# A minibinder against a Bacteroidota phosphohistidine phosphatase

The surface covered on this Bacteroidota phosphohistidine phosphatase consisted mostly of loops. They framed a pocket lined with arginine and histidine, flanked by a tryptophan and by a helical patch bearing proline and tyrosine. The starting binder was a helical protein of 64 residues.

Target sequence: MGKTLILIRHGKSDWSNNGEKDFDRPLNNRGNMDAPRMGGKLHDMGIMPDLIVSSPSLRTTLTAEYICEQIHYPFEKVDFQEDIYEASVRTLLKVVNELDEKNQTVIIVGHNPGFSYLAEYLSGTVVGNIPTCGIVELTFDLDTWSMVSQNTAKLKNFIYPKMFFGGGGEQVEQE

Starting binder sequence: MSDDEEIKEIIARLKEQLPPVMANSLIQSKNDEELLENAEDVFDDFQKIKDLRRLIKILRRKRQ

This is the structural model for those sequences.
């Protein structure tokens, strides 16, 4: 029985408060629009994860909340793991390898460049930069998360907001 | 220096400052509109890179 890993990069974030720590940056208007829309796409695809894991930064938490709302996953059950925040591929792989084996379909919400590199490492294919609110679906012919490693995934889907919704409203960036 | 010349110089410097996967998205952009979109997506995780901020500012001005 195969495993499915879905990587979601957080929605576009707000730069308007330069005194704010990176960890605490919220989504901007585009991110608040994209995240529920992409959650809706997951819902339309019939994605029903057993577990959602997220970086605890504000932008990833807010993205996860929108996803949860759209796919009807209880937000209070999201597993927040500090290790995902700005994680290297090695750290991300460890998070995946330590997932409870009872979970068949897992969503992880996080950050680039780690997510782009993890997707390429696992699938052995070119993925490139995952845009904000981009979603990569990886499938494995493996029984256990602990065996997930280089070239063990098929890249099943790669979707992102501009495939469907175009370049809606632009955030004004402050100097 | 023209905007197009400044953009080329900025991208050359960004190749040294960004992870290759993100720098390549900028290099492979087909036009200014696509470059702006890609730069904004990269900037979301690299907000402190001044060259990236400058690139976005130039491209936004050109769009107008």
């Amino acid at each position: 029985m195969g495993k499915t890993l879905i990587l979601i990069r957080h929605g576009k974030s707000d730069w308007s408060n330069n005194g704010e720590k990176d960890f605490d940056r919220p989504l901007n208007n585009r991110g608040n629009m994209d995240a529920p829309r992409m959650g809706g796409k997951l819902h339309d695809m019939g994605i029903m994860p057993d577990l959602i894991v997220s970086s605890p930064s504000l932008r990833t938490t807010l993205t996860a909340e929108y996803i949860c709302e759209q796919i009807h996953y209880p937000f209070e059950k999201v597993d927040f793991q500090e290790d995902i925040y700005e994680a290297s591929v090695r750290t991300l792989l460890k998070v995946v390898n330590e997932l409870d084996e009872k979970n068949q379909t897992v969503i992880i919400v996080g950050h680039n460049p780690g997510f782009s590199y993890l997707a390429e490492y696992l699938s052995g294919t070119v993925v490139g930069n995952i845009p904000t609110c981009g979603i990569v679906e990886l499938t494995f012919d493996l029984d256990t998360w602990s065996m997930v490693s280089q070239n063990t995934a098929k890249l099943k889907n790669f979707i992102y907001p501009k495939m469907f919704f175009g370049g809606g409203g632009e955030q004004v960036e402050q100097e | 220096m023209s905007d197009d010349e400044e953009i080329k110089e900025i991208i050359a410097r960004l190749k040294e400052q960004l992870p290759p996967v993100m720098a390549n998205s900028l290099i492979q952009s087909k036009n200014d509109e696509e470059l702006l979109e890609n730069a904004e997506d990269v900037f979301d995780d690299f907000q402190k890179i001044k060259d990236l901020r400058r690139l976005i500012k130039i491209l936004r001005r050109k769009r107008q």

All structures and outcomes here were computed, so they are plausible predictions that no measurement has confirmed. Each step applied one or more mutations to the best binder so far, called the incumbent, and was compared with it.

## The basic pocket and its surroundings

D44R left the design a far weaker predicted binder. D44, on the binder's third helix, had rested against target K12, S13 and T132, hydrogen bonding to the side chain and backbone of S13 and, through its own backbone, to target R25. The arginine variant could not be placed reliably. A long cation probably fitted poorly among these basic residues.

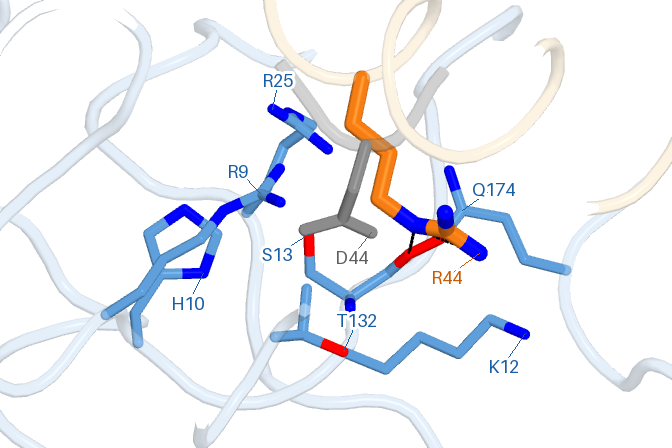
Binder mutation D44R, with the old side chain in gray, the new one in orange, and target residues including K12, S13, R25 and T132 in blue. Only one of the repeated predictions is pictured each time, with dashes for its possible hydrogen bonds; the discussion ignores those that don't recur across predictions.

D45F, one position along, was predicted to be strongly unfavorable for binding. The aspartate had formed salt bridges with target R9 and R59, and hydrogen bonds with target H10 and the backbone of N112. With phenylalanine, no dependable arrangement of the complex emerged, presumably because a bulky nonpolar ring could replace none of those bonds.

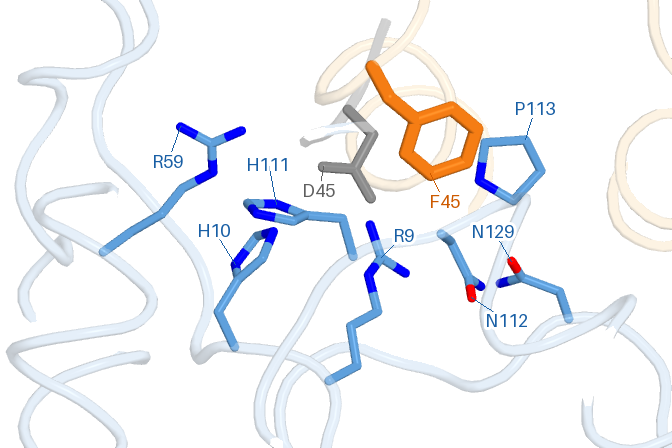
Binder mutation D45F beside target R9, H10, R59 and N112.

For R60Q, the computation gave essentially unaltered binding, and the incumbent stayed. R60, on the binder's fourth helix, had paired with E173 in the target's acidic tail, whereas glutamine found no lasting partner. That salt bridge apparently contributed little.

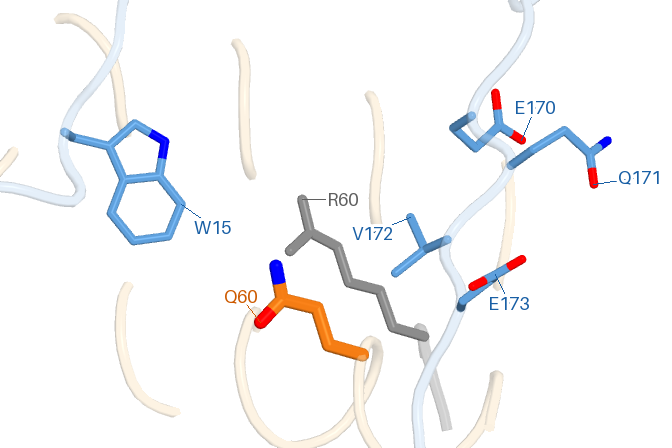
Binder mutation R60Q with target E170, Q171, V172 and E173.

The Q47W variant was expected to bind about as tightly as the incumbent and was not kept. Q47, in the loop after the binder's third helix, had lain against target W15 and R25. Tryptophan kept W15 and exchanged R25 for contact and a hydrogen bond with target D22, while binder E40 lost its salt bridge to target K12. The gains and losses may have cancelled.

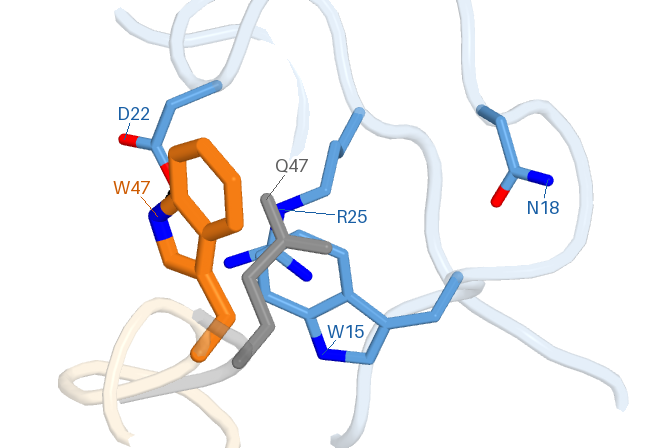
Binder mutation Q47W near target W15, D22 and R25.

The predicted binding outcome for D44L was a large loss against the incumbent. The aspartate had hydrogen bonded to target S13, but the leucine variant had no well-defined position on the target. Since leucine is uncharged, repulsion alone seemed unlikely to explain this site's sensitivity, and the missing carboxylate was the simpler explanation.

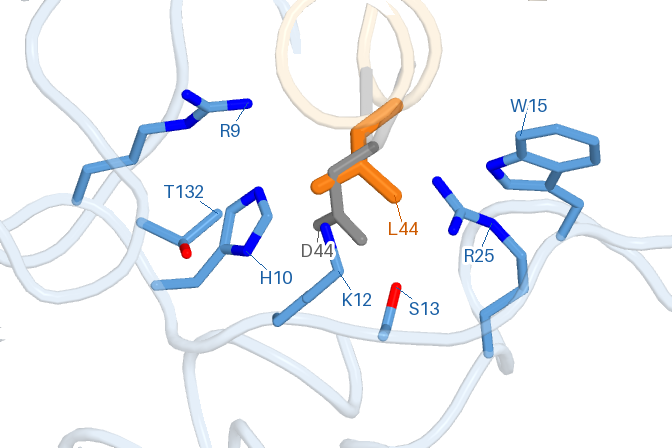
Binder mutation D44L among target K12, S13, R25 and T132.

With M22E, S25Y and D44T together, predicted engagement with the target faded sharply. On the binder's second helix, M22 had leaned on target N112, P113 and N129, and S25 had only grazed N129. Binder D44 had held the target loop around S13. The variant could not be positioned with any certainty. Losing D44 might have been enough, although the other mutations could also have contributed.

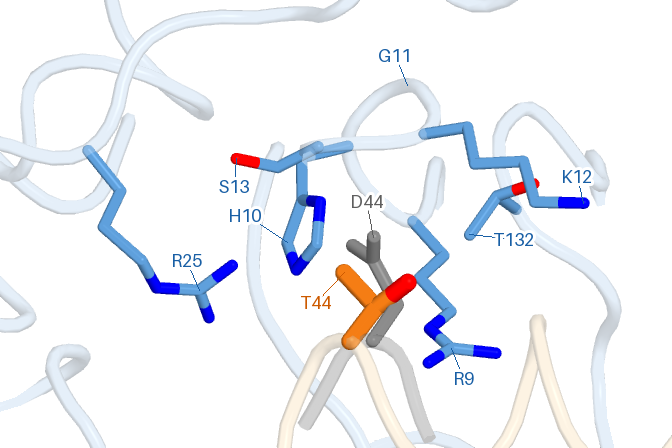
Binder mutation D44T with target K12, S13, R25 and T132.

D45E made the design a stronger predicted binder and became the incumbent. Glutamate preserved the salt bridges to target R9 and R59 and the hydrogen bond to H10. It gave up the bond to the backbone of target N112 but settled against both N112 and R9. Elsewhere, binder M22 left target N129, and binder E37 lost its salt bridge to target K162. The extra methylene plausibly filled the pocket better while delivering the same charge.

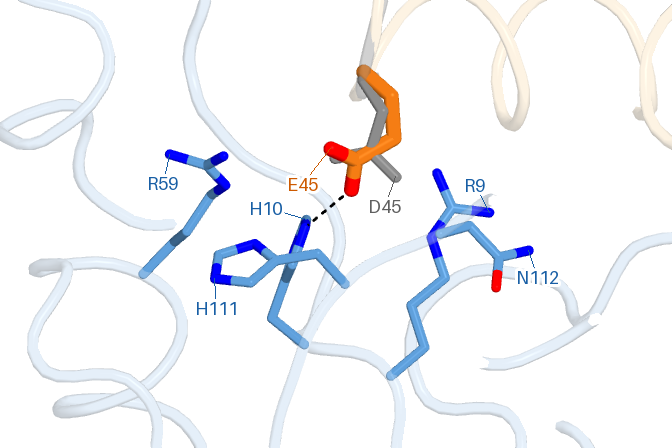
Binder mutation D45E among target R9, H10, R59, H111 and N112.

## The tryptophan loop and neighboring sites

M22T, E33R and Q47F were jointly unfavorable for modelled binding and were dropped. Binder M22 had rested on target N112 and P113, but the shorter threonine only brushed P113. Binder position 33 traded a glancing contact with target Q171 for equally faint ones with G168 and G169. Binder F47 lay against target W15, D22 and R25, without the hydrogen bond that glutamine made to R25 in the incumbent. Reduced packing at position 22 was one possible cause, but no mutation was tested alone.

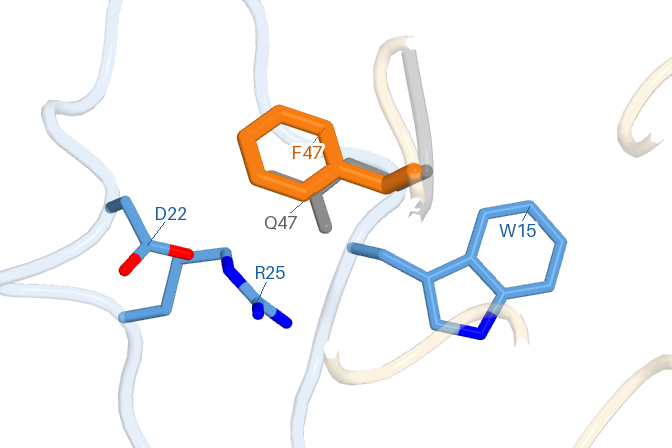
Binder mutation Q47F beside target W15, D22 and R25.

Computed binding for R53L was far weaker. R53, on the binder's fourth helix, had made only marginal contact with target W15, yet the leucine variant yielded no trustworthy complex. So slight a contact did not explain so large an effect.

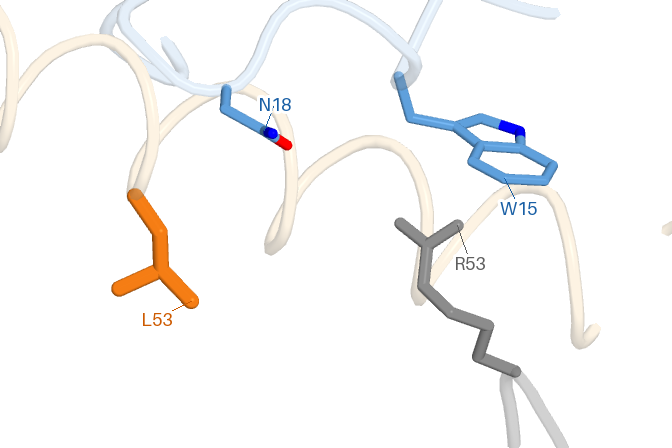
Binder mutation R53L, with the variant laid onto the incumbent's pose, near target W15 and N18.

The variant combining E45N, Q47W and R63L was expected to bind far more weakly than the incumbent. Binder N45 hydrogen bonded to target R9 and the N112 backbone, but lacked glutamate's salt bridges to R9 and R59 and its bond to H10. Binder W47 again reached target W15 and D22 at the expense of R25, and position 63 had no persistent contact before or after. Since Q47W had been neutral earlier, removing the charge from the pocket was the likeliest cause, though it was not isolated. New salt bridges from binder E37 to target K162 and from binder D41 to target R9 did not make up the difference.

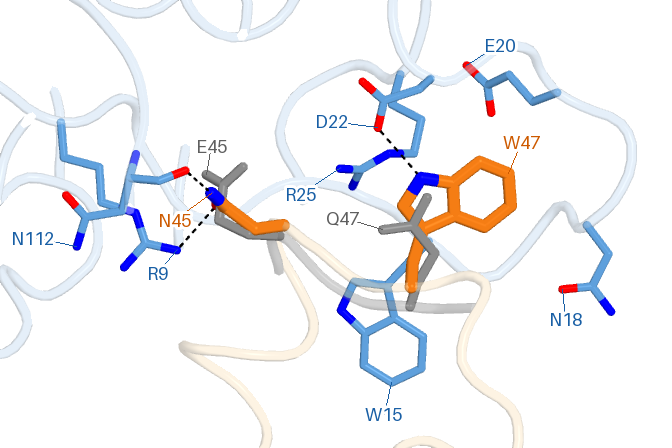
Binder mutations E45N and Q47W with target R9, W15, D22, R25 and N112.

For Q47I, the predicted binding outcome was a gain, and it joined D45E in the incumbent. Isoleucine gave up glutamine's hydrogen bond to target R25, but stayed against W15 and R25 and also reached target N17. Binder E40 came to rest on target W15, and binder D44 gained a hydrogen bond to it. Binder M22 regained target N129, while binder F46 left target P113. A compact, branched hydrophobic group seemed to seat the tryptophan loop more snugly than glutamine or the much larger tryptophan had.

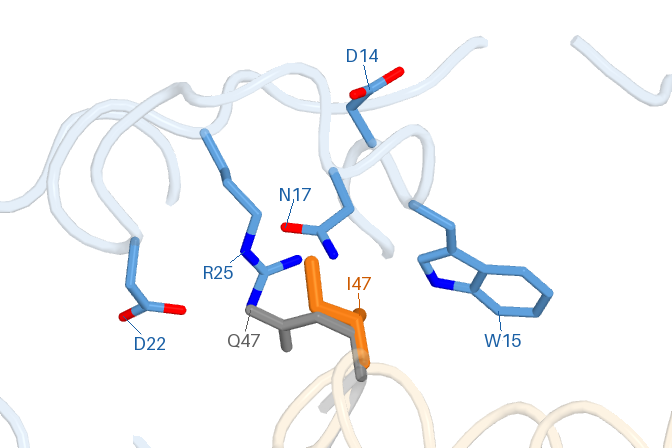
Binder mutation Q47I beside target W15, N17 and R25.

With E40L, modelled engagement with the target fell steeply. E40, on the binder's third helix, had lain against target W15, whereas leucine only skimmed target K12 and E170. The hydrogen bonds from binder D44 to target W15 and from binder R53 to the W15 backbone disappeared, as did the contact between binder I47 and target N17. Binder D41 gained bonds to target R9 and N129, but the disturbance along the tryptophan loop apparently outweighed them.

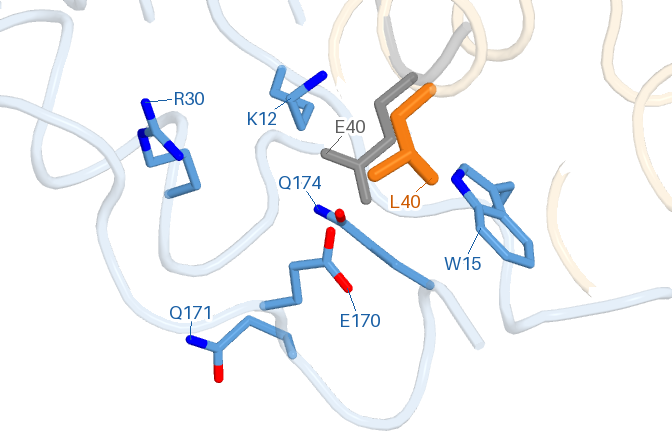
Binder mutation E40L near target K12, W15, R30 and E170.

E40F left the design a much weaker binder in the prediction. Phenylalanine, like glutamate, touched target W15, yet binder D44, I47 and R53 lost the same links to the loop as with leucine. Covering the tryptophan was evidently insufficient, and a polar side chain here may have helped keep the neighboring bonds aligned.

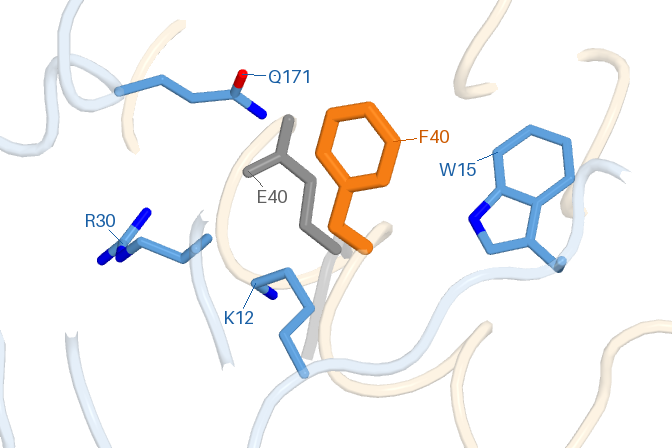
Binder mutation E40F with target K12, W15, R30 and Q171.

E40Q was computed to be unfavorable for binding, though less severely than the hydrophobic replacements. Glutamine kept the contact with target W15 and nothing changed elsewhere, so contacts alone did not account for the loss. The negative charge may have mattered through attraction to nearby target K12 and R30. The incumbent retained E40.

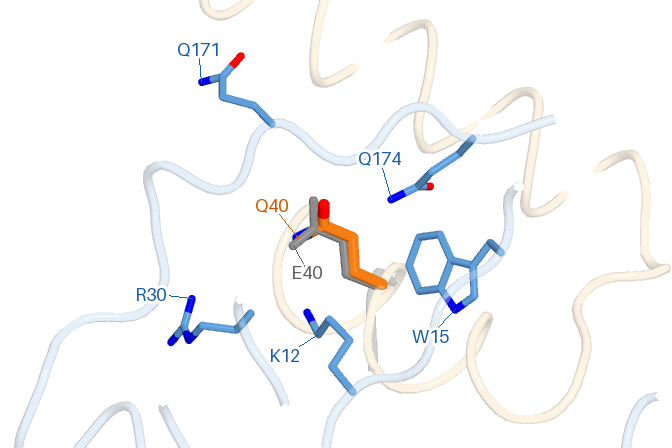
Binder mutation E40Q near target K12, W15 and R30.

## Along the third helix and the following loop

The calculation for E33N returned about the same binding, and the mutation was not carried forward. Neither glutamate nor asparagine at this third-helix position stayed in touch with the target, which probably explained the tolerance.

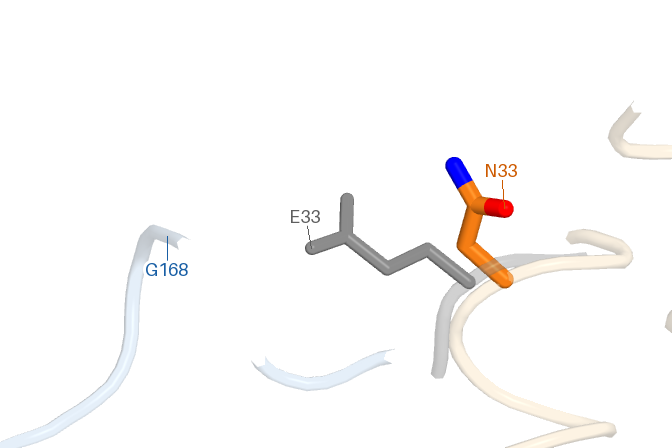
Binder mutation E33N with target G168.

The I47A variant was expected to hold the target far more weakly than the incumbent did. Isoleucine had spanned target W15, N17 and R25, while alanine reached only W15. Binder E40 and D44 also lost their contacts with target W15, and binder M22 left target N129, although the E40 backbone gained a hydrogen bond to target K12. A methyl group appeared too small to support the loop.

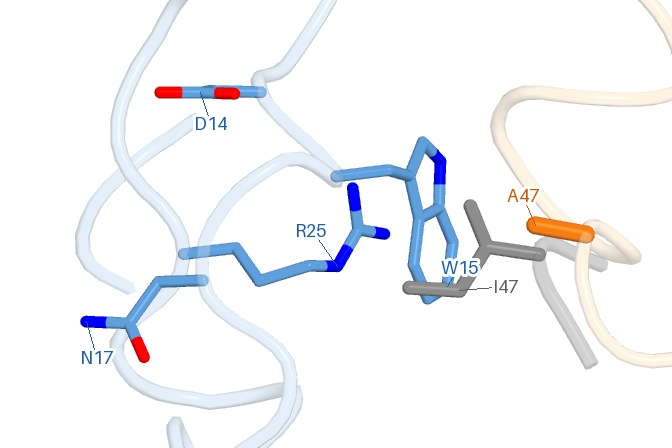
Binder mutation I47A beside target W15, N17 and R25.

Relative to the incumbent, D44M brought a large loss in predicted binding. The aspartate by then hydrogen bonded to target W15 as well as S13 and R25, and the methionine variant found no convincing placement. Even a flexible, unbranched side chain did not substitute, which again pointed to a need for the short carboxylate.

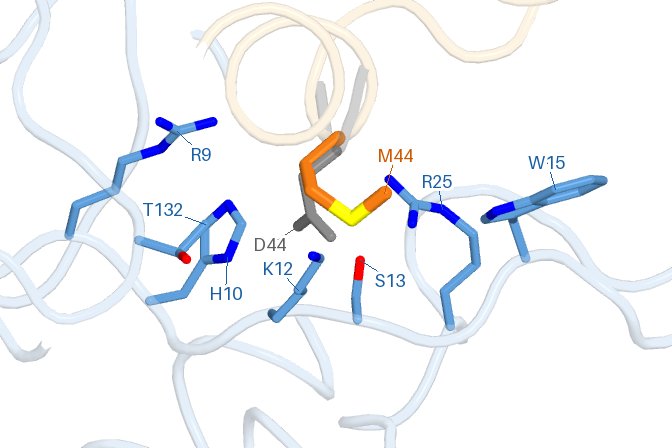
Binder mutation D44M among target K12, S13, W15, R25 and T132.

With E37D, F46M and K48H together, predicted engagement intensified, and the variant became the incumbent. On the binder's third helix, E37 had merely leaned on target K162, whereas D37 formed a salt bridge with it. In the binder's loop, position 46 had no lasting target contact as either residue, and H48 lacked lysine's faint contact with target N17. Binder M22 again left target N129. The salt bridge was a plausible source of the gain, but the effects of the three mutations were not separated.

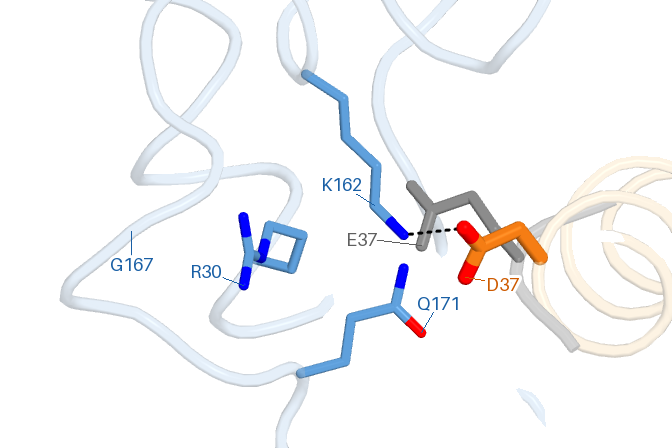
Binder mutation E37D near target R30, K162, G167 and Q171.

## The whole interface

The best design carried E37D, D45E, F46M, Q47I and K48H. It was predicted to bind far better than the starting binder, and its interface was modelled with confidence.

Final binder sequence: MSDDEEIKEIIARLKEQLPPVMANSLIQSKNDEELLDNAEDVFDEMIHIKDLRRLIKILRRKRQ

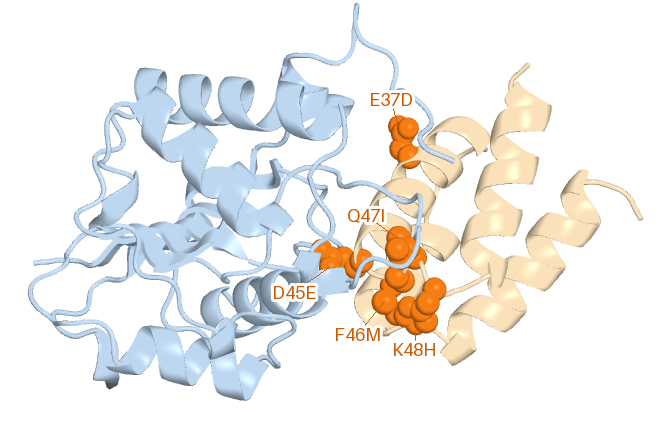
The whole final complex, with the target in pale blue, the binder in pale orange, and side chains that differ from the start as orange spheres.

The predictions favored an acidic third helix facing the target's basic pocket. Binder position 44 called for aspartate, bonded to target S13 and W15, and every replacement tried came with a large predicted loss. Position 45 favored a carboxylate directed at target R9 and R59, with glutamate ahead of aspartate.

Around target W15, the predictions favored isoleucine at binder position 47, glutamate at 40 and arginine at 53. Aspartate at binder position 37, facing target K162, was supported only in combination with M46 and H48. Binder P19, V21 and M22 covered the patch around target P113 and Y117, binder D41 bonded to target R9 and T132, and binder F43 and I56 lay against target W15, but none of these was varied alone. The peripheral binder positions 33 and 60 tolerated neutral amides.

The changes to avoid in the binder, according to the predictions, were hydrophobic or positive residues at 44, loss of the negative charge at 45 or 40, leucine at 53, and a side chain as small as alanine at 47.